Researcher: The target is bacterial large ribosomal subunit protein uL24: MNSMNIKKGDKVKVLSGKDKGKEGTVLRSFPQKQRVAVEKVNMIKKALRPTQQNPQGGISTMEAPIHVSNVMLVCPACKQATRVSKRVNDEGKKVRVCKKCGKDID

The starting design is a 91-residue minibinder: DEEEEKELKEFIKFLKEEAKKEKGYPLMLFYLWISVSYAQLNDDEKQIEYYKKAMKLVKRFLYEEPGMLPEERREYYRKMYEIYKKIFLGE

This is the structural model for those sequences.
């Protein structure tokens, strides 16, 4: 079982879909279901079908959570979308490490 | 596709169970997440059902309990409620 490496507050880049290339901050993670809600990403506006009296047809909605396979962490140090590795720091805690620049993310 | 639809249905089930444990602003968020997840399934009836549940709380937190909403998101929810009034209440 893969643990989720994306946490609330991380900056991420969307890898696929209609929001590909967008970057945003993680609002909430759902580790049990491998999903994250990302600010201004996956905005759903579908509550009513357009009618002659209401041609807009939609309502404003929350950011719908997306699967973590569709995002990649943006390293705060080098500002690049990156995969992460883990290491144990001097305090004995596991921290995430940027695979592109090698600096700790946590 | 069929795998994404199955996973999304499982996610909705998870959200509903988590919502039972919540009150206040967290509960409002779960109703919104359930609603948008049903929108992704093209289930308009269920989307609207949970949207209305969320809007009852949004109205209360906007006008009766203003401390319940994060200040940085207050205008976002106010605009959401105005759209809701226009579409569902004829205002």
């Amino acid at each position: 079982m893969n643990s989720m490496n994306i946490k609330k507050g991380d900056k991420v880049k969307v890898l696929s879909g209609k929001d590909k290339g967008k970057e945003g901050t993680v609002l909430r993670s759902f580790p049990q279901k491998q999903r994250v809600a990302v600010e201004k990403v996956n905005m759903i506006k579908k509550a009513l079908r357009p009618t002659q009296q209401n041609p807009q047809g939609g309502i404003s909605t929350m950011e719908a959570p997306i699967h973590v396979s569709n995002v990649m962490l943006v390293c705060p140090a080098c500002k690049q979308a990156t995969r992460v590795s883990k290491r144990v720091n001097d305090e004995g805690k596991k921290v995430r490490v940027c695979k592109k620049c090698g600096k700790d993310i946590d | 596709d069929e795998e994404e639809e199955k996973e999304l249905k499982e996610f909705i089930k998870f959200l509903k169970e988590e919502a039972k444990k919540e009150k206040g602003y967290p509960l409002m968020l779960f109703y919104l997440w359930i609603s948008v997840s049903y929108a992704q399934l093209n289930d308009d009836e269920k989307q609207i059902e949970y949207y209305k549940k969320a809007m009852k709380l949004v109205k209360r937190f906007l006008y009766e309990e203003p401390g319940m909403l994060p200040e940085e998101r207050r205008e976002y929810y106010r605009k959401m409620y105005e759209i809701y009034k226009k579409i569902f209440l004829g205002e």

Where do they meet?

Modeller: The binder's four helices lie against target strands and loops that present hydrophobic Phe30, Met43, Ile44, Leu48, Met62 and Pro65 among charged residues such as Arg28, Glu39, Lys46 and Glu63. All structures and outcomes here are computed predictions, untested by experiment.

Researcher: Binder Val36 sits against target Ile44, Thr61, Met62 and Ala64, and binder Ile83 against target Ile59. Could Val36→Leu + Ile83→Tyr cost some grip?

Modeller: Yes, the predicted grip loosens, so the start remains the current lead. This candidate cannot be placed reliably on the target. Larger side chains may crowd the interface, but neither substitution can be blamed alone.

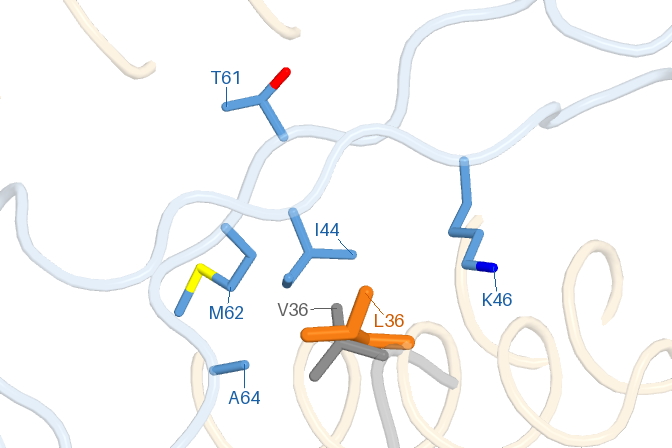
Val36→Leu beside target Ile44, Thr61, Met62 and Ala64, with the old side chain gray, the new one orange and target residues blue. Here and below, any dashes link polar atoms that lie close in one sampled model; the discussion ignores those that don't recur across predictions.

Researcher: Binder Leu8, in helix 1, has no lasting target contact. Does Leu8→Ile outperform the current lead?

Modeller: No, they are predicted to perform alike, and leucine stays. Isoleucine makes no stable contact either, which probably explains the tie, although binder Phe88 now reaches target Ile59.

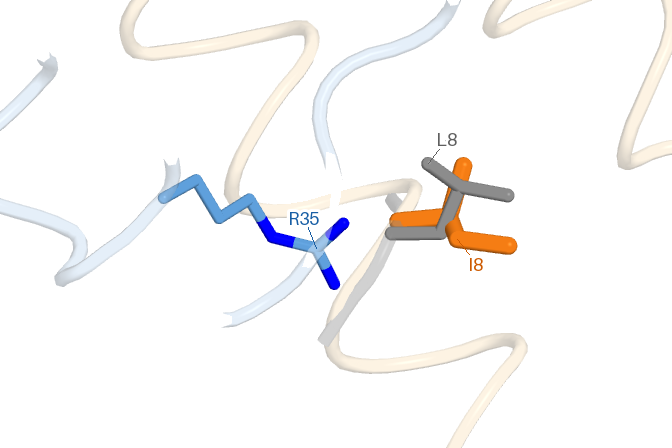
Leu8→Ile, shown with target Arg35.

Researcher: Binder Trp33, in helix 2, rests on target Arg28, Phe30, Met62 and Pro65. Any binding benefit from Trp33→Phe?

Modeller: Yes, a predicted benefit, and this becomes the current lead. Phenylalanine keeps those partners and adds target Ala37, while binder Arg73 gains target Leu27. The smaller ring may settle more closely into this largely hydrophobic patch.

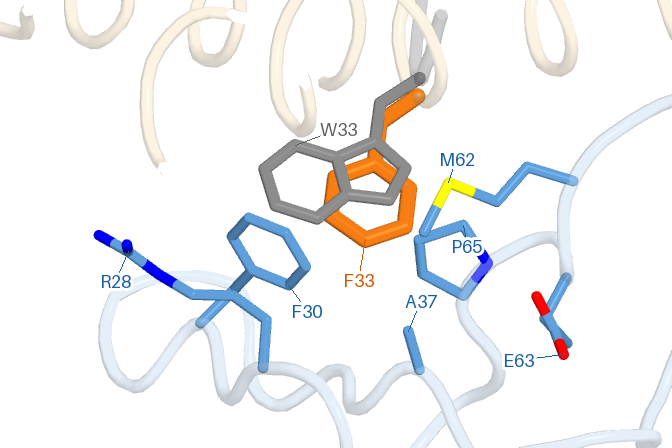
Trp33→Phe among target Arg28, Phe30, Ala37, Met62 and Pro65.

Researcher: Binder Phe14, in helix 1, lies against target Phe30, Gln32 and Lys33. Is Phe14→Gln a stronger binder, a weaker binder, or no change?

Modeller: A much weaker binder, by prediction. Glutamine only grazes those residues, and binder Gln40 loses target Ile44. A new salt bridge from binder Glu10 to target Lys33 apparently cannot replace the aromatic packing.

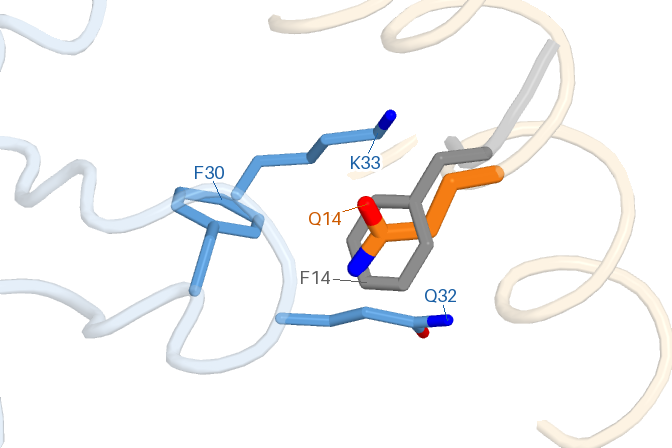
Phe14→Gln with target Phe30, Gln32 and Lys33.

Researcher: Imagine replacing that same ring through Phe14→Thr. How would affinity compare?

Modeller: Predicted affinity is lower, so Phe14 stays. Threonine skims target Gln32 and Lys33 and misses target Phe30. Both polar replacements seem to lack the broad surface needed to cover this patch.

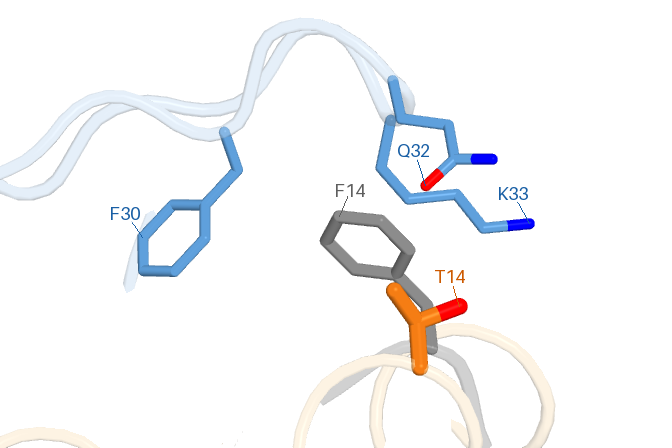
Phe14→Thr with target Phe30, Gln32 and Lys33.

Researcher: Binder loop residue Asn42 hydrogen-bonds to target Lys46, while binder Ile83 now just brushes target Ile59 and Ser60. Would Asn42→Gln + Ile83→Tyr make binding worse or better?

Modeller: Worse, as modelled. Glutamine loses the hydrogen bond, and tyrosine settles on target Ile59 as binder Tyr51 loses that contact. Either change could be responsible, and neither is kept.

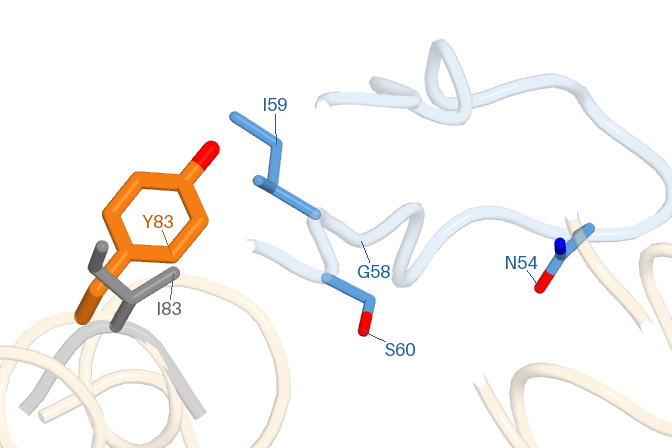
Ile83→Tyr with target Asn54, Gly58, Ile59 and Ser60.

Researcher: Binder Gln40, in helix 2, leans on target Ile44. Could Gln40→Lys cost some grip?

Modeller: Yes, the computed grip loosens. Lysine still meets target Ile44, so the contacts don't explain it. Positive charge may be unwelcome in the neighbourhood of target Lys46.

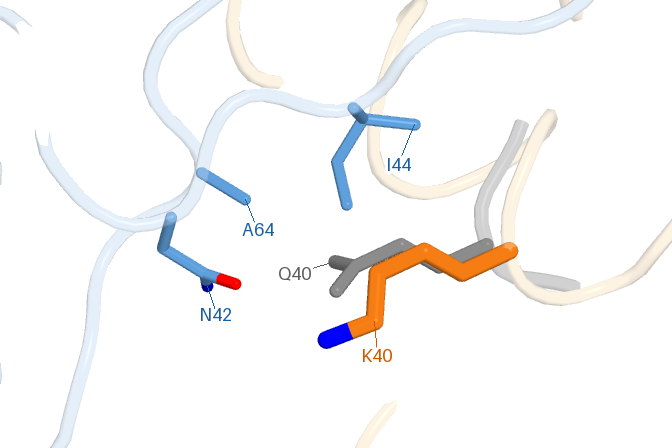
Gln40→Lys near target Asn42, Ile44 and Ala64.

Researcher: Binder Met80, in helix 4, grazes target Ser60 and Thr61. Does Met80→His outperform the current lead?

Modeller: No, it is predicted to underperform, despite a new hydrogen bond to the backbone of target Thr61. That bond may not repay the cost of stripping water from a polar ring.

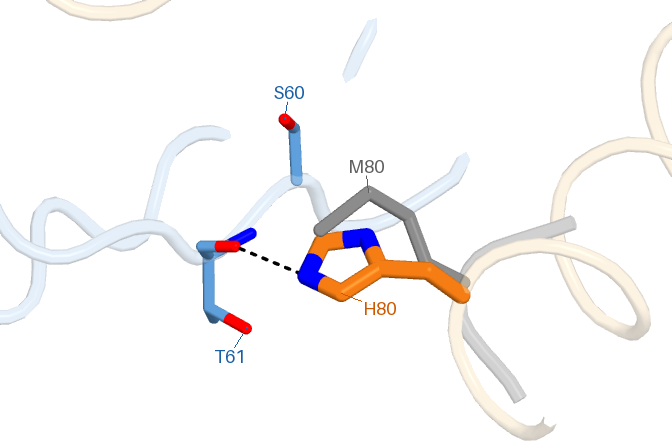
Met80→His beside target Ser60 and Thr61.

Researcher: Binder Glu72, also in helix 4, has no regular target partner. Any benefit from Glu72→His?

Modeller: Yes, a predicted binding benefit, making this the current lead. Histidine hydrogen-bonds to target Glu39, although binder Arg73 loses its salt bridge to that residue. Replacing a negative charge with a hydrogen-bond donor plausibly suits this acidic spot.

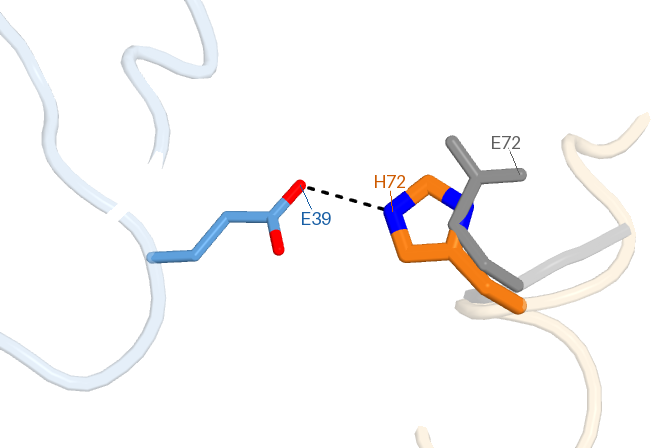
Glu72→His with target Glu39.

Researcher: Binder Ile83 now only skims target Gly58. Where does Ile83→Ala fall: stronger, weaker or no change?

Modeller: No change is predicted, and isoleucine stays. Alanine holds no lasting contact, while binder Asp44 gains target Leu48. The larger side chain apparently contributes little by this stage.

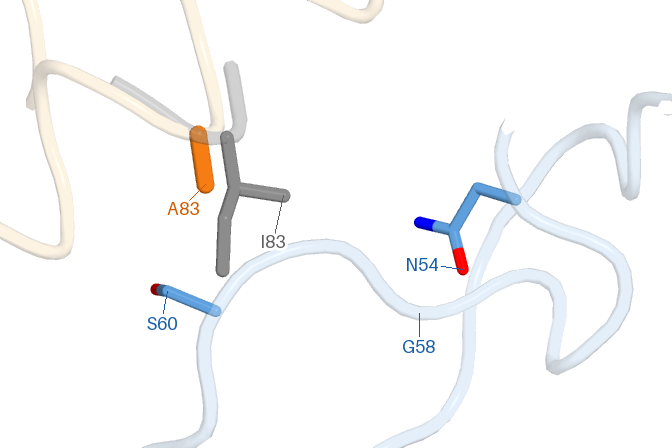
Ile83→Ala with target Asn54, Gly58 and Ser60.

Researcher: In helix 4, binder Tyr76 touches target Met43 and hydrogen-bonds to the target's Thr61 backbone, while binder Ile87 meets target Asn54 and Gly58. Imagine a candidate differing only by Tyr76→Phe + Ile87→Val. How would affinity compare?

Modeller: Predicted affinity is higher, and both substitutions enter the current lead. Phenylalanine gives up the hydrogen bond but contacts target Met43 and Met62, and valine lies against target Leu48 and Gly57. Binder Lys86 also gains a backbone hydrogen bond with target Asn54. Better hydrophobic fit is a likely reason, though the credit cannot be divided.

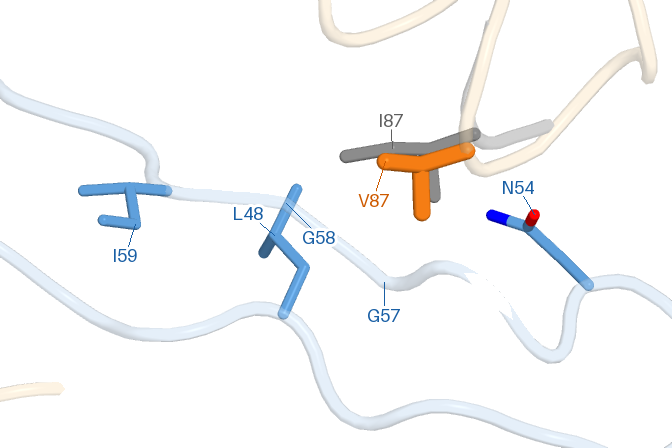
Ile87→Val among target Leu48, Asn54, Gly57 and Gly58.

Researcher: Binder Leu32, in helix 2, rests against target Met62. Hypothetically, is binding worse or better with Leu32→Phe?

Modeller: Worse, by prediction. The ring still touches target Met62, but binder Phe33 loses that contact, and binder Lys86 loses its bond with target Asn54. Extra bulk may push neighbours out of position.

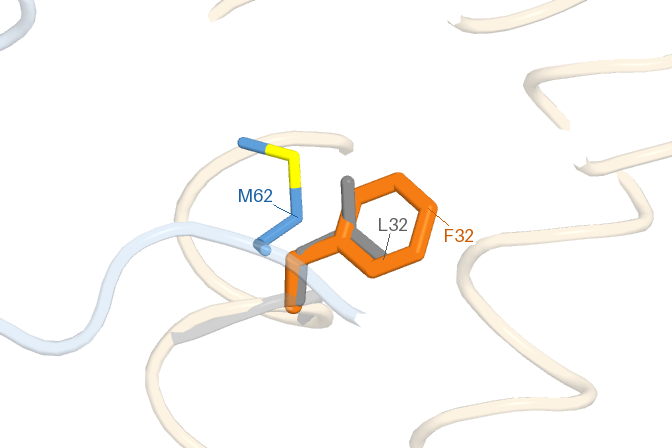
Leu32→Phe beside target Met62.

Researcher: Binder Gln40 still leans on target Ile44. Could Gln40→Trp loosen the grip?

Modeller: Yes, the predicted grip loosens greatly. Tryptophan keeps target Ile44 and adds target Ala64, so contacts alone don't account for the loss. Together with the lysine result, this suggests a preference for a neutral side chain of modest size.

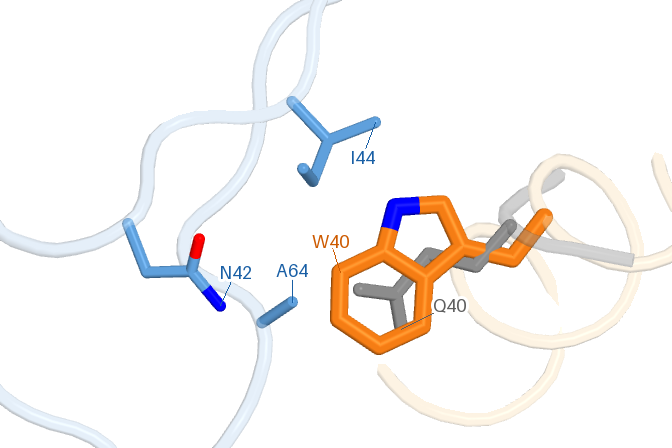
Gln40→Trp near target Asn42, Ile44 and Ala64.

Researcher: Binder Phe88, late in helix 4, covers target Leu48. Does Phe88→Tyr outperform the current lead?

Modeller: No, they perform alike in the predictions, so phenylalanine stays. Tyrosine keeps the same contact, suggesting that the ring does the work and the hydroxyl is merely tolerated.

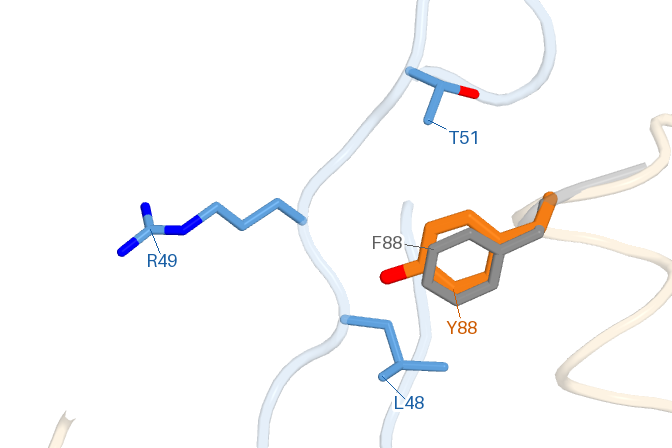
Phe88→Tyr with target Leu48, Arg49 and Thr51.

Researcher: Binder loop residue Glu22 forms a salt bridge with target Arg28. Any binding benefit from Glu22→Ala?

Modeller: No predicted benefit and no harm, so glutamate stays. Alanine loses the bridge and finds no other partner. Competition from water may make that charge pair worth little.

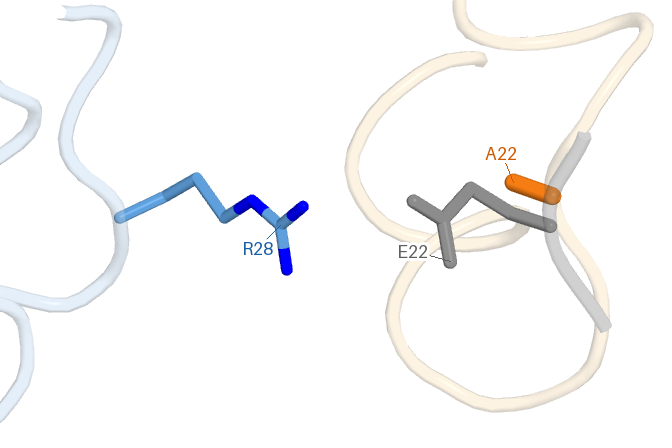
Glu22→Ala with target Arg28.

Researcher: Binder Lys86 has that backbone hydrogen bond with target Asn54. How would you sort Lys86→Gln: stronger, weaker or no change?

Modeller: No change in predicted binding, and lysine is retained. Glutamine only brushes target Asn54, so the bond appears dispensable.

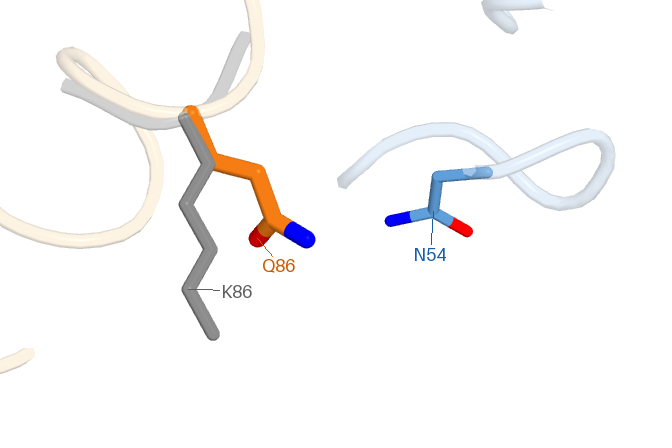
Lys86→Gln beside target Asn54.

Researcher: Binder Gln40 meets target Ile44, while binder Arg73 lies against target Leu27 and Glu39 and salt-bridges to target Glu63. Imagine Gln40→Glu + Arg73→Ala. How would affinity compare?

Modeller: Expected affinity is far lower, and no dependable bound arrangement emerges. Removing the arginine's contacts could hurt, as could placing a charge against hydrophobic target Ile44, but this pair cannot separate the two.

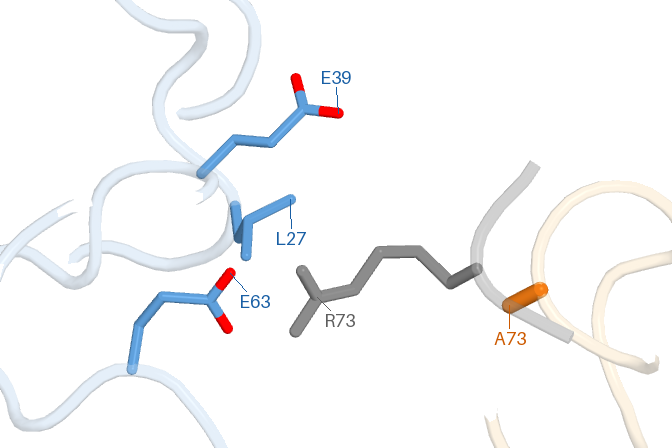
Arg73→Ala with target Leu27, Glu39 and Glu63.

Researcher: Binder Tyr51, in helix 3, sits on target Ser60. Would Tyr51→Gln make binding worse or better?

Modeller: Neither, as modelled, so tyrosine stays. Glutamine hydrogen-bonds to target Lys46 while binder Asp44 loses its salt bridge to that lysine, perhaps an even trade.

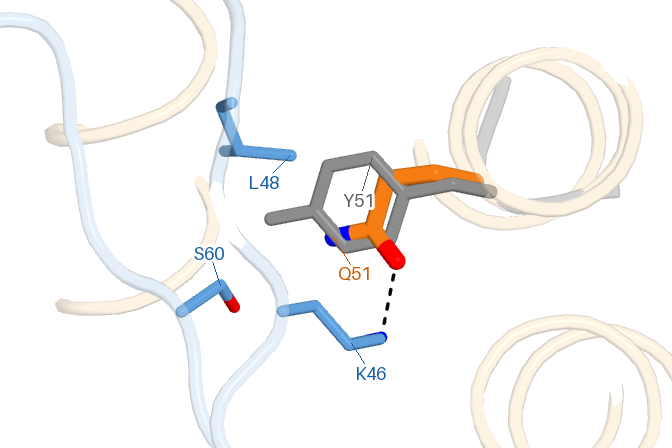
Tyr51→Gln with target Lys46, Leu48 and Ser60.

Researcher: Which candidate is best overall?

Modeller: The one carrying Trp33→Phe + Glu72→His + Tyr76→Phe + Ile87→Val, which has a confidently modelled interface and is predicted to bind far better than the start: DEEEEKELKEFIKFLKEEAKKEKGYPLMLFYLFISVSYAQLNDDEKQIEYYKKAMKLVKRFLYEEPGMLPEHRREFYRKMYEIYKKVFLGE

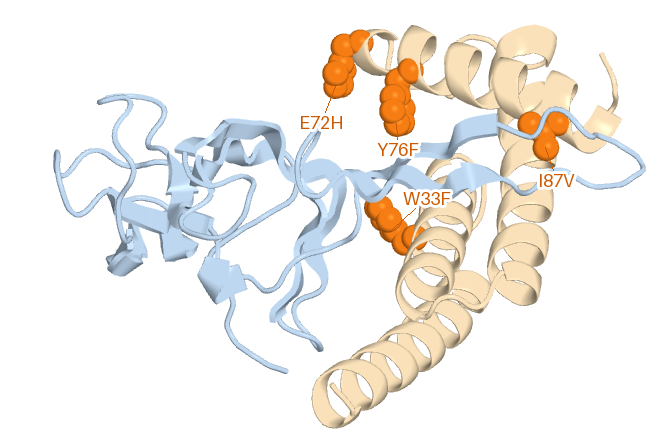
The whole final complex, with the target pale blue, the binder pale orange and side chains that differ from the start as orange spheres.

Researcher: So what does this target want from a binder?

Modeller: The predictions favor well-fitted hydrophobic side chains. Around target Phe30, that means an aromatic ring at binder position 14 and phenylalanine over tryptophan at 33. Binder Phe11 and Leu15 also pack there, though neither is varied. Binder Leu32 and Val36 cover target Met62, while binder Phe76 and Val87, favored as a pair, reach target Met43 and Leu48 respectively. A ring at binder position 88 also covers target Leu48.

Among the binder's polar residues, the predictions favor neutral Gln40 against target Ile44, His72 facing target Glu39, and probably Arg73 paired with target Glu63. Binder positions 8, 22, 51, 83 and 86 each tolerate the single substitution tried alone.

They disfavor smaller polar residues at binder position 14, phenylalanine at 32, lysine or tryptophan at 40, and histidine at 80. Tyrosine at 83 and glutamate at 40 are suspect, but appear only in pairs. An added contact or hydrogen bond does not by itself improve predicted binding: the side chain's size and polarity also have to suit its surroundings.